# Side-chain substitutions in a minibinder against an NlpC/P60 domain protein

The binder covers a surface formed by a helix near the target's N terminus, neighbouring strands and the loops around them. Hydrophobic side chains make up much of this patch, with charged and polar groups alongside. The target is an NlpC/P60 domain-containing protein from Hyphomicrobiales, and the 68-residue minibinder lays two helices against it.

Target sequence: MPDRLSAWQLEAFSRLIGAPYDPENRAPGFHCWGAFCAAQEILGRAGFPEFVPDSMTNRARIAALTGHPERGRWREIAAPEHGCAVLMGRSSLPIHIGCWLAIDGGGVLHAVPGPGVVFETLSRLRLASWRCITFHLPV

Starting binder: MEMSDRDKMIYLAIMRLIKYRRADPSISKRAIEALRRRFEYLLAMLSPDVREAIREIVDELLRELERR

Co-folded model of the target and the binder:
Amino acid sequence: MPDRLSAWQLEAFSRLIGAPYDPENRAPGFHCWGAFCAAQEILGRAGFPEFVPDSMTNRARIAALTGHPERGRWREIAAPEHGCAVLMGRSSLPIHIGCWLAIDGGGVLHAVPGPGVVFETLSRLRLASWRCITFHLPV
Amino acid sequence: MEMSDRDKMIYLAIMRLIKYRRADPSISKRAIEALRRRFEYLLAMLSPDVREAIREIVDELLRELERR
Repeated sequence: MPDRLSAWQLEAFSRLIGAPYDPENRAPGFHCWGAFCAAQEILGRAGFPEFVPDSMTNRARIAALTGHPERGRWREIAAPEHGCAVLMGRSSLPIHIGCWLAIDGGGVLHAVPGPGVVFETLSRLRLASWRCITFHLPV
Repeated sequence: MEMSDRDKMIYLAIMRLIKYRRADPSISKRAIEALRRRFEYLLAMLSPDVREAIREIVDELLRELERR
């Protein structure tokens, strides 16, 4: 994936940003997995299975993210790459997912309860208490 | 002014949100406060020059919505 977005991709990502958070992933809103899948489609990757709607409990989110059938097809990488999955947790167990975009020093596009779909640097994510952040290439 | 891809992406999102909300015939006071927080979140991701160029437009929208 190139470091720059095409004009079409840039416009498409701008339409995701500012969309509301919706735990049921109903248009016009997204939950974290829904926003990740939408970002992957813009980057030319499709075919991610539908995720069961997020539970409010961290236990259910951990189980879904660690046990997701697609997880066995992802390769963990040491540093972020354009389009990679970003798993985020308050502990070592993930409860949240986003998409890395390697533009202008990089950041994570993700749907957050409250502000909705946003683009955040690693520094801002750490200030928001995402203590464990790992990167994965979906196949 | 030349904008980075990050600035362009966020700027377009902000301008679309402004246009959408201007057309909204009714919005609650709670929704206006949520919108204010969302704008501050997005503005913080912009370079200072771009942020300053559009801050007044955002503030004017919020004042307009509060007057309804």

All structures and outcomes here are computed, and none has been confirmed by experiment. Each candidate is built on and compared with the reference, the best design so far, which is initially the starting binder.

## 1. D5→Y and M9→F

As a variant of the reference, D5→Y with M9→F is predicted to be a far weaker binder and is set aside. In the reference's first helix, D5 forms a salt bridge with target R4, and M9 nestles among target F13, I17, L101, I103 and F119. The candidate cannot be placed reliably on the target. Losing the charge pair or crowding the hydrophobic patch with a rigid ring could each be responsible.

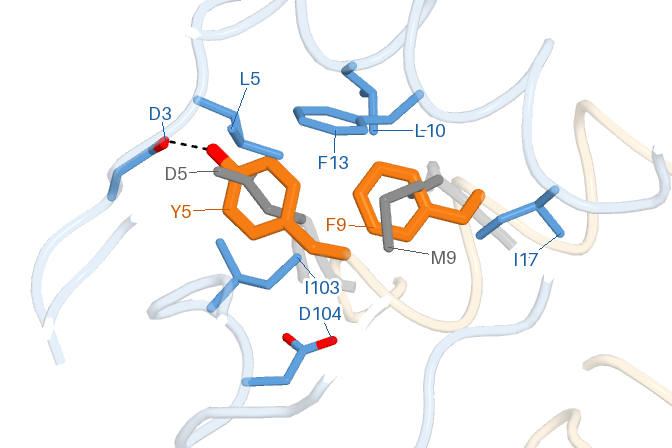
M9→F and D5→Y, with old side chains in gray and new ones in orange, near target residues in blue, including L10, F13, I17 and I103. Here and below, any dashes link polar atoms that lie close in one sampled model; the description keeps to bonds found in a majority of the models.

## 2. L17→Q

In this model, L17→Q appears to leave the binder better at binding the target. Binder L17, in the first helix, has no consistent partner, whereas glutamine grazes target I17 and G18. A polar amide may suit this edge position better, although such light contact does not fully explain the gain. The candidate becomes the reference.

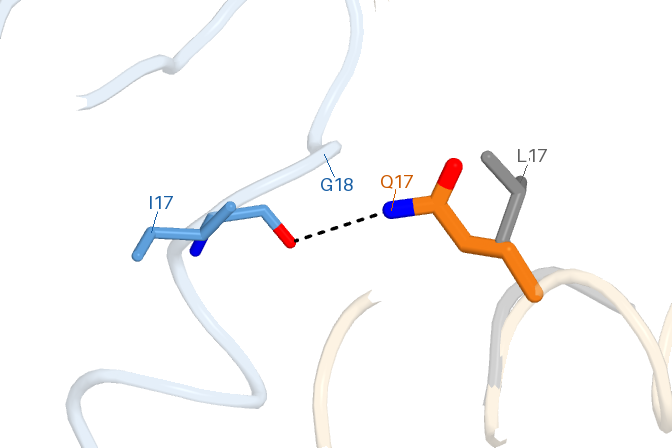
L17→Q beside target I17 and G18.

## 3. M9→Q and R16→K

The M9→Q, R16→K variant looks like a far worse binder than the reference in the prediction and is not kept. No dependable complex emerges. Glutamine puts a polar group where binder M9 meets hydrophobic side chains. Lysine keeps the charge of binder R16 but lacks the guanidinium group of a residue that pairs with target E11 and hydrogen-bonds to target S14. Burying an amide is a plausible cost, but the two effects are not separated.

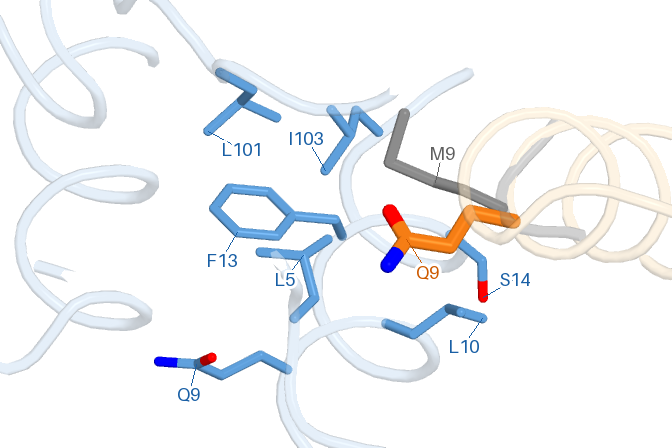
M9→Q, overlaid on the reference pose, near target L10, F13, L101 and I103.

## 4. A13→M and A34→R

Incorporating A13→M and A34→R is expected to reduce affinity sharply, so the reference stands. Binder A13 lies against target S14 and I17, while binder A34, in the second helix, only brushes target G114 and P115. The candidate has no reliable binding position, perhaps because methionine does not fit the space that alanine occupies.

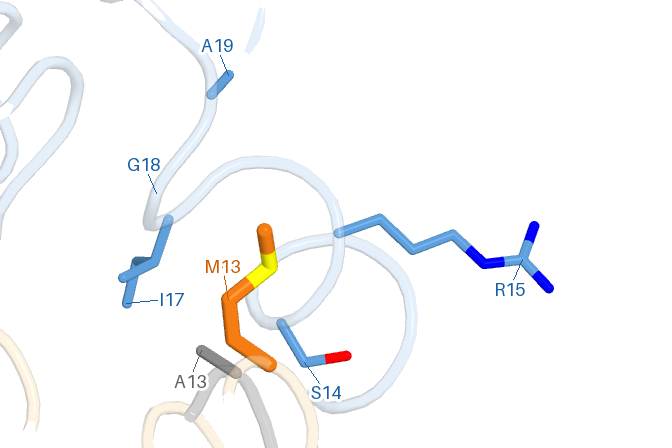
A13→M near target S14, R15, I17 and G18.

## 5. R37→Q and R38→Y

With R37→Q and R38→Y, the design is predicted to be about as effective a binder as the reference, which is retained. Glutamine keeps the second helix's contact with target P115. Tyrosine gives up arginine's hydrogen bonds to the backbone of target G18 and P115, but rests against both residues and target I17. Ring packing may offset the lost bonds.

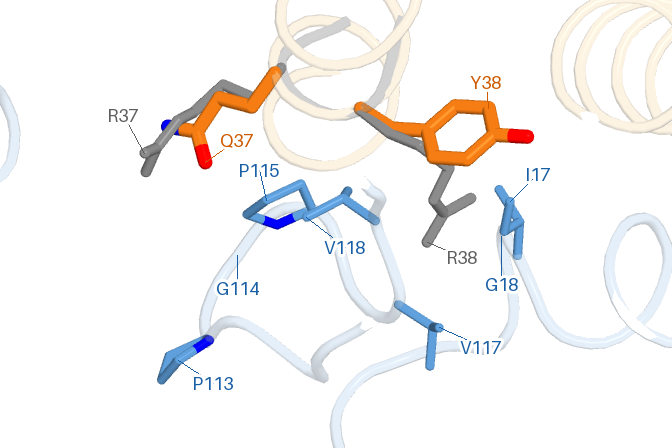
R38→Y and R37→Q near target I17, G18 and P115.

## 6. A13→L and Y41→F

In this model, A13→L with Y41→F appears to leave the binder much worse at binding, and the pair is dropped. Reference Y41, in the second helix, lies across target P115, V118 and E120. Phenylalanine keeps the ring without its hydroxyl, while leucine adds bulk at binder position 13. Either could matter, and the modelled complex is too uncertain to tell.

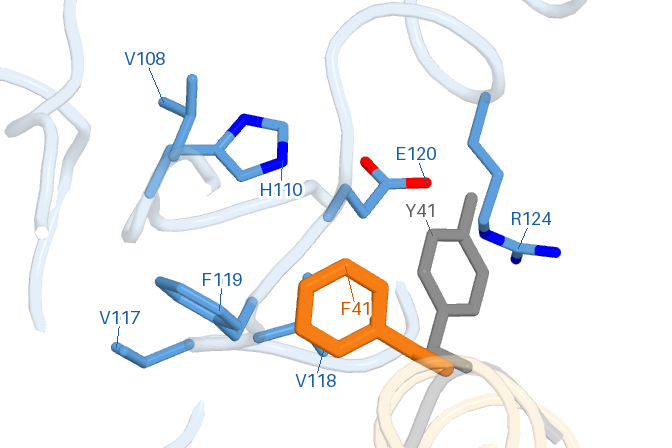
Y41→F, overlaid on the reference pose, near target V118, F119 and E120.

## 7. A34→P and M45→F

The A34→P, M45→F variant looks like a far worse binder in the model and is not carried forward. Binder M45 contacts target F119, E120 and T121, and phenylalanine exchanges the last of these for target R124. Proline loses alanine's faint contact with the target loop, and binder L42 parts from target I17. Proline may distort the second helix, or the ring may shift its seating.

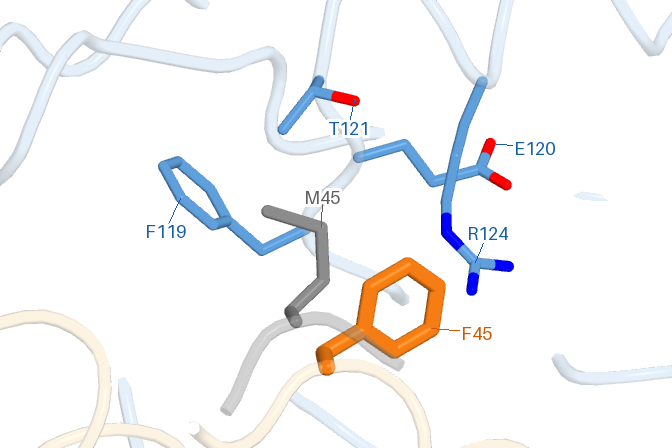
M45→F beside target F119, E120, T121 and R124.

## 8. Y41→K

Incorporating Y41→K is predicted to reduce affinity, so tyrosine stays. Lysine still reaches target P115 but not V118 or E120, and binder M9 loses touch with target L10 and L101. This single substitution suggests that a broad ring covers the strand better than a flexible chain, even one opposite in charge to target E120.

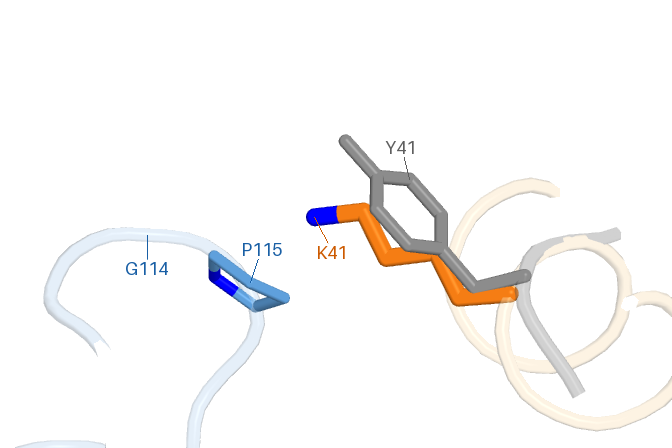
Y41→K near target G114 and P115, with the reference overlaid on the new pose.

## 9. D5→F and Y41→F

As a variant of the reference, D5→F with Y41→F is computed to be a far weaker binder and is discarded. It finds no trustworthy placement. The substitutions remove the acid that pairs with target R4 and the hydroxyl near target E120. Either polar group may be important, but neither is tested alone.

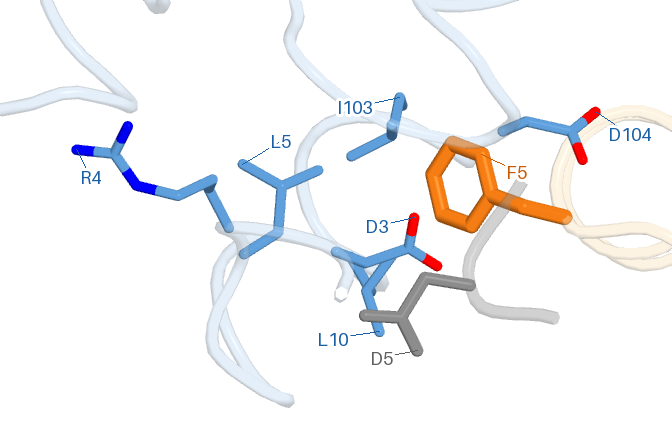
D5→F near target R4, L5, L10 and D104.

## 10. R37→V and R38→M

In this model, R37→V with R38→M appears to improve binding. Valine maintains contact with target P115, and methionine with target G18 and P115, without arginine's hydrogen bonds. Binder D5 also regains a hydrogen bond to the backbone of target L5. Nonpolar side chains may suit this glycine and proline surface, although neither substitution can be credited alone. Both enter the reference.

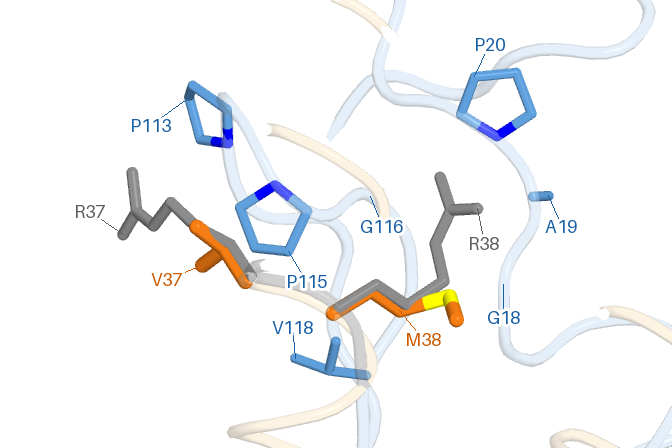
R38→M and R37→V near target G18, P20, P115 and V118.

## 11. D5→E and R16→H

The D5→E, R16→H variant looks like a better binder than the reference in the prediction. Glutamate loses the salt bridge with target R4 and approaches the like-charged target D3, but adds a hydrogen bond to the backbone of target R4 and packing against target L5 and I103. Histidine hydrogen-bonds to target E11 and S14 and, being mostly neutral, probably eases repulsion from target R15. Longer reach and better charge balance may both contribute, and the pair is carried forward.

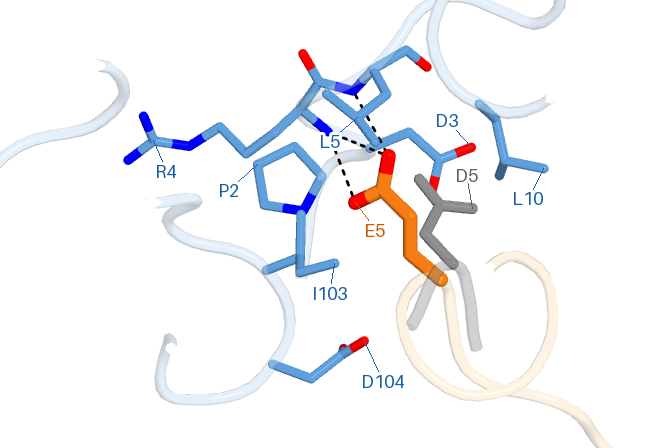
D5→E near target D3, R4, L5, I103 and D104.

## 12. I10→P

Incorporating I10→P is expected to lower affinity greatly, and it is rejected. Binder I10 only skims target F119, yet the candidate adopts a different pose, with proline against target A7. Proline lacks a backbone amide hydrogen and probably disrupts the first helix next to binder M9.

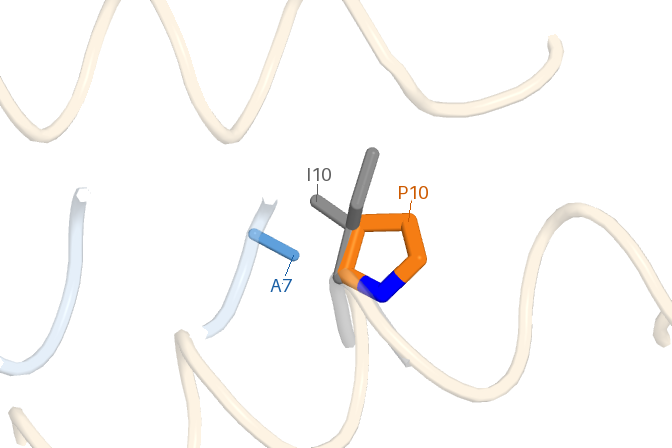
I10→P beside target A7, with the reference overlaid on the new pose.

## 13. M38→R and L42→M

With M38→R and L42→M, the design is modelled as a roughly equal binder, and the reference is unchanged. Arginine restores hydrogen bonds to the backbone of target G18 and P115. Methionine at binder position 42 keeps leucine's contact with target I17 but not V118. The effects may cancel, or both may be small.

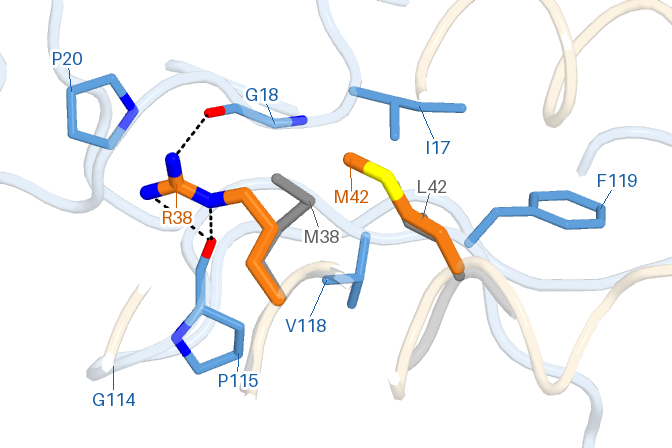
M38→R and L42→M near target I17, G18, P115 and V118.

## 14. E40→Y

In this model, E40→Y appears to leave the binder no better or worse at binding, and it is not adopted. Neither side chain at this second-helix position consistently reaches the target, which likely accounts for the result.

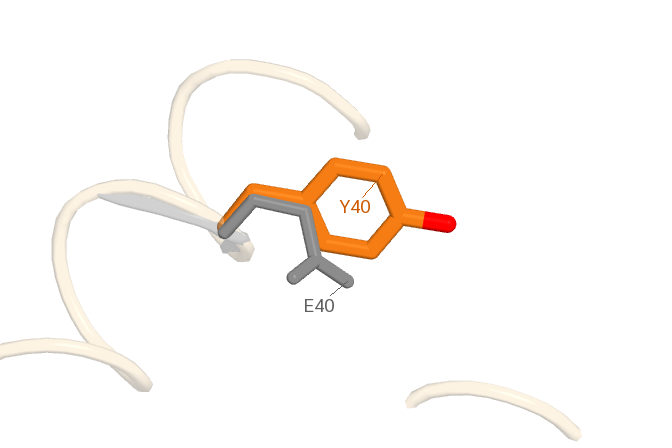
E40→Y, with no target residue close enough to be drawn.

## 15. Q17→R and Y41→N

The Q17→R, Y41→N variant looks like a worse binder in the prediction and is set aside. Arginine adds hydrogen bonds to the backbone of target R15 and I17. Asparagine retains only target P115, losing V118 and E120 as lysine does in candidate 8. That parallel points to the missing ring as the likelier cause.

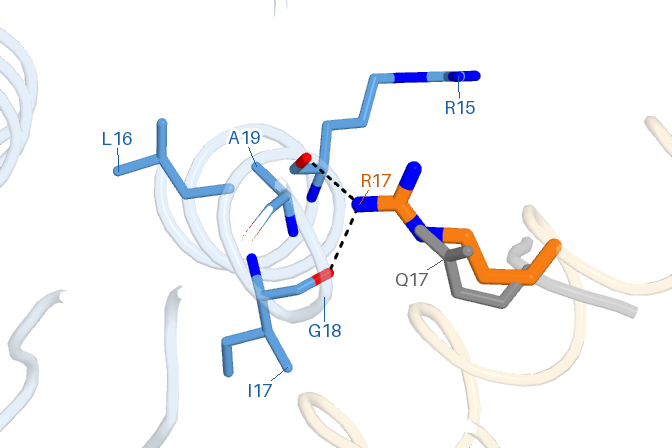
Q17→R near target R15, I17 and G18.

## 16. R6→H and L12→T

Incorporating R6→H and L12→T is predicted to cut affinity substantially, so neither is kept. Binder R6 lies along target I103, D104 and F119 and hydrogen-bonds to D104, whereas binder L12 makes only glancing contact with the target helix. The candidate sits differently, and neither new residue engages the target steadily. Losing arginine's long side chain is plausibly the greater cost.

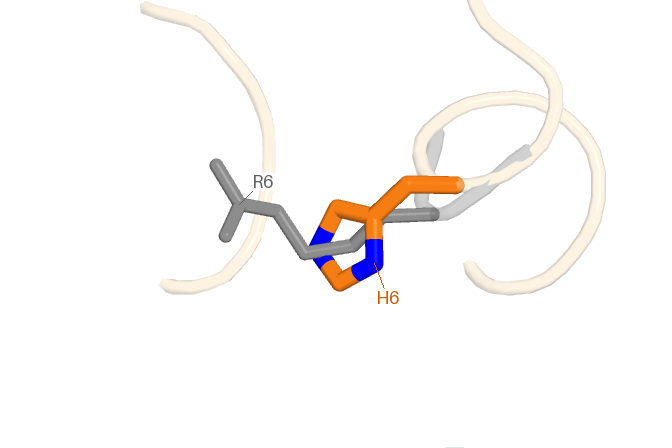
R6→H, with the reference overlaid on the new pose and no target residue near enough to be drawn.

## 17. A13→R and A34→M

As a variant of the reference, A13→R with A34→M is computed to be a much weaker binder and is dropped. Its position on the target is unresolved. Because binder A34 is peripheral, the more probable problem is a large, charged side chain crowding target S14 and I17 from binder position 13.

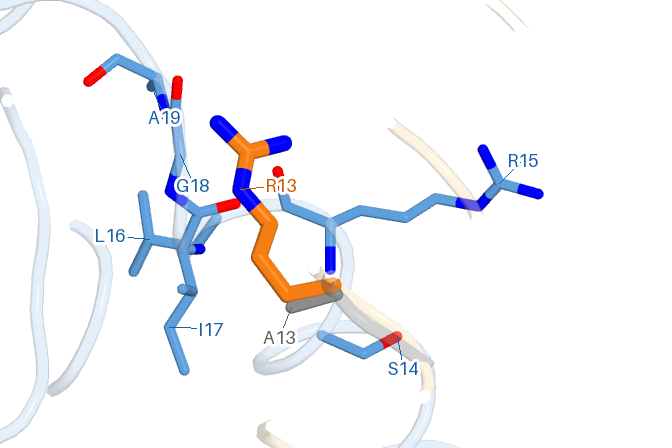
A13→R, overlaid on the reference pose, near target S14, R15 and I17.

## 18. A13→L and L42→R

In this model, A13→L with L42→R appears to leave the binder far worse at binding, and the reference stands. No reliable complex is obtained. Leucine may overfill the space beside target S14, while arginine brings charge to a nonpolar contact with target I17 and V118.

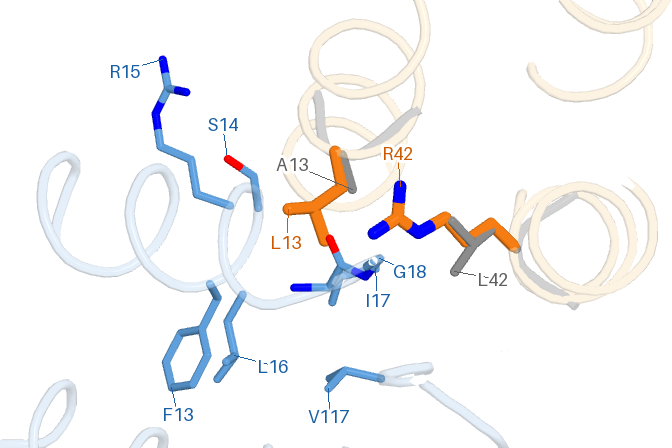
L42→R and A13→L, overlaid on the reference pose, near target F13, S14, I17 and G18.

## Final design

The best design is candidate 11, which carries D5→E, R16→H, L17→Q, R37→V and R38→M. It is predicted to bind far better than the starting binder, and its interface is modelled with confidence.

Final binder: MEMSERDKMIYLAIMHQIKYRRADPSISKRAIEALRVMFEYLLAMLSPDVREAIREIVDELLRELERR

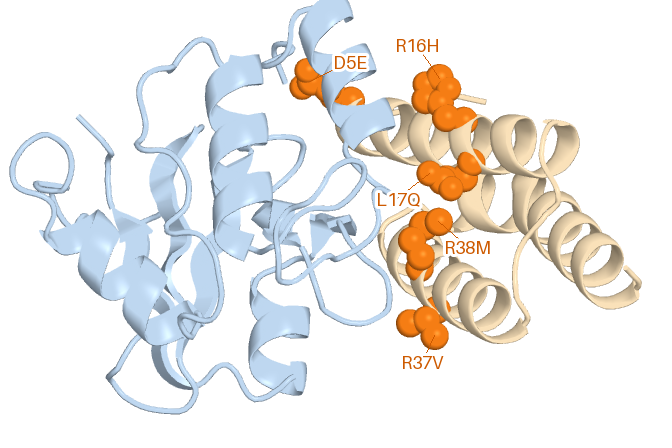
The final complex, with the target in pale blue, the binder in pale orange and side chains that differ from the start as orange spheres.

## What the target wants from a binder

On the binder's first helix, the predictions favor a flexible hydrophobic M9 against target F13, I17, L101, I103 and F119, with R6 alongside and a small A13. Every candidate enlarging position 13 fares much worse, although each carries a second substitution. Polar residues suit the edges: Q17, and E5 together with H16.

On the second helix, they favor Y41 across target P115, V118 and E120, supported by nonpolar binder L42 and M45. Binder positions 37 and 38 are more permissive, with valine and methionine a favorable pair.

The predictions argue against proline in either helix and against replacing the ring at binder position 41 with lysine or asparagine. Paired substitutions also caution against aromatics at binder positions 5, 9 and 45, phenylalanine at 41, and polar or charged groups at 9 and 42.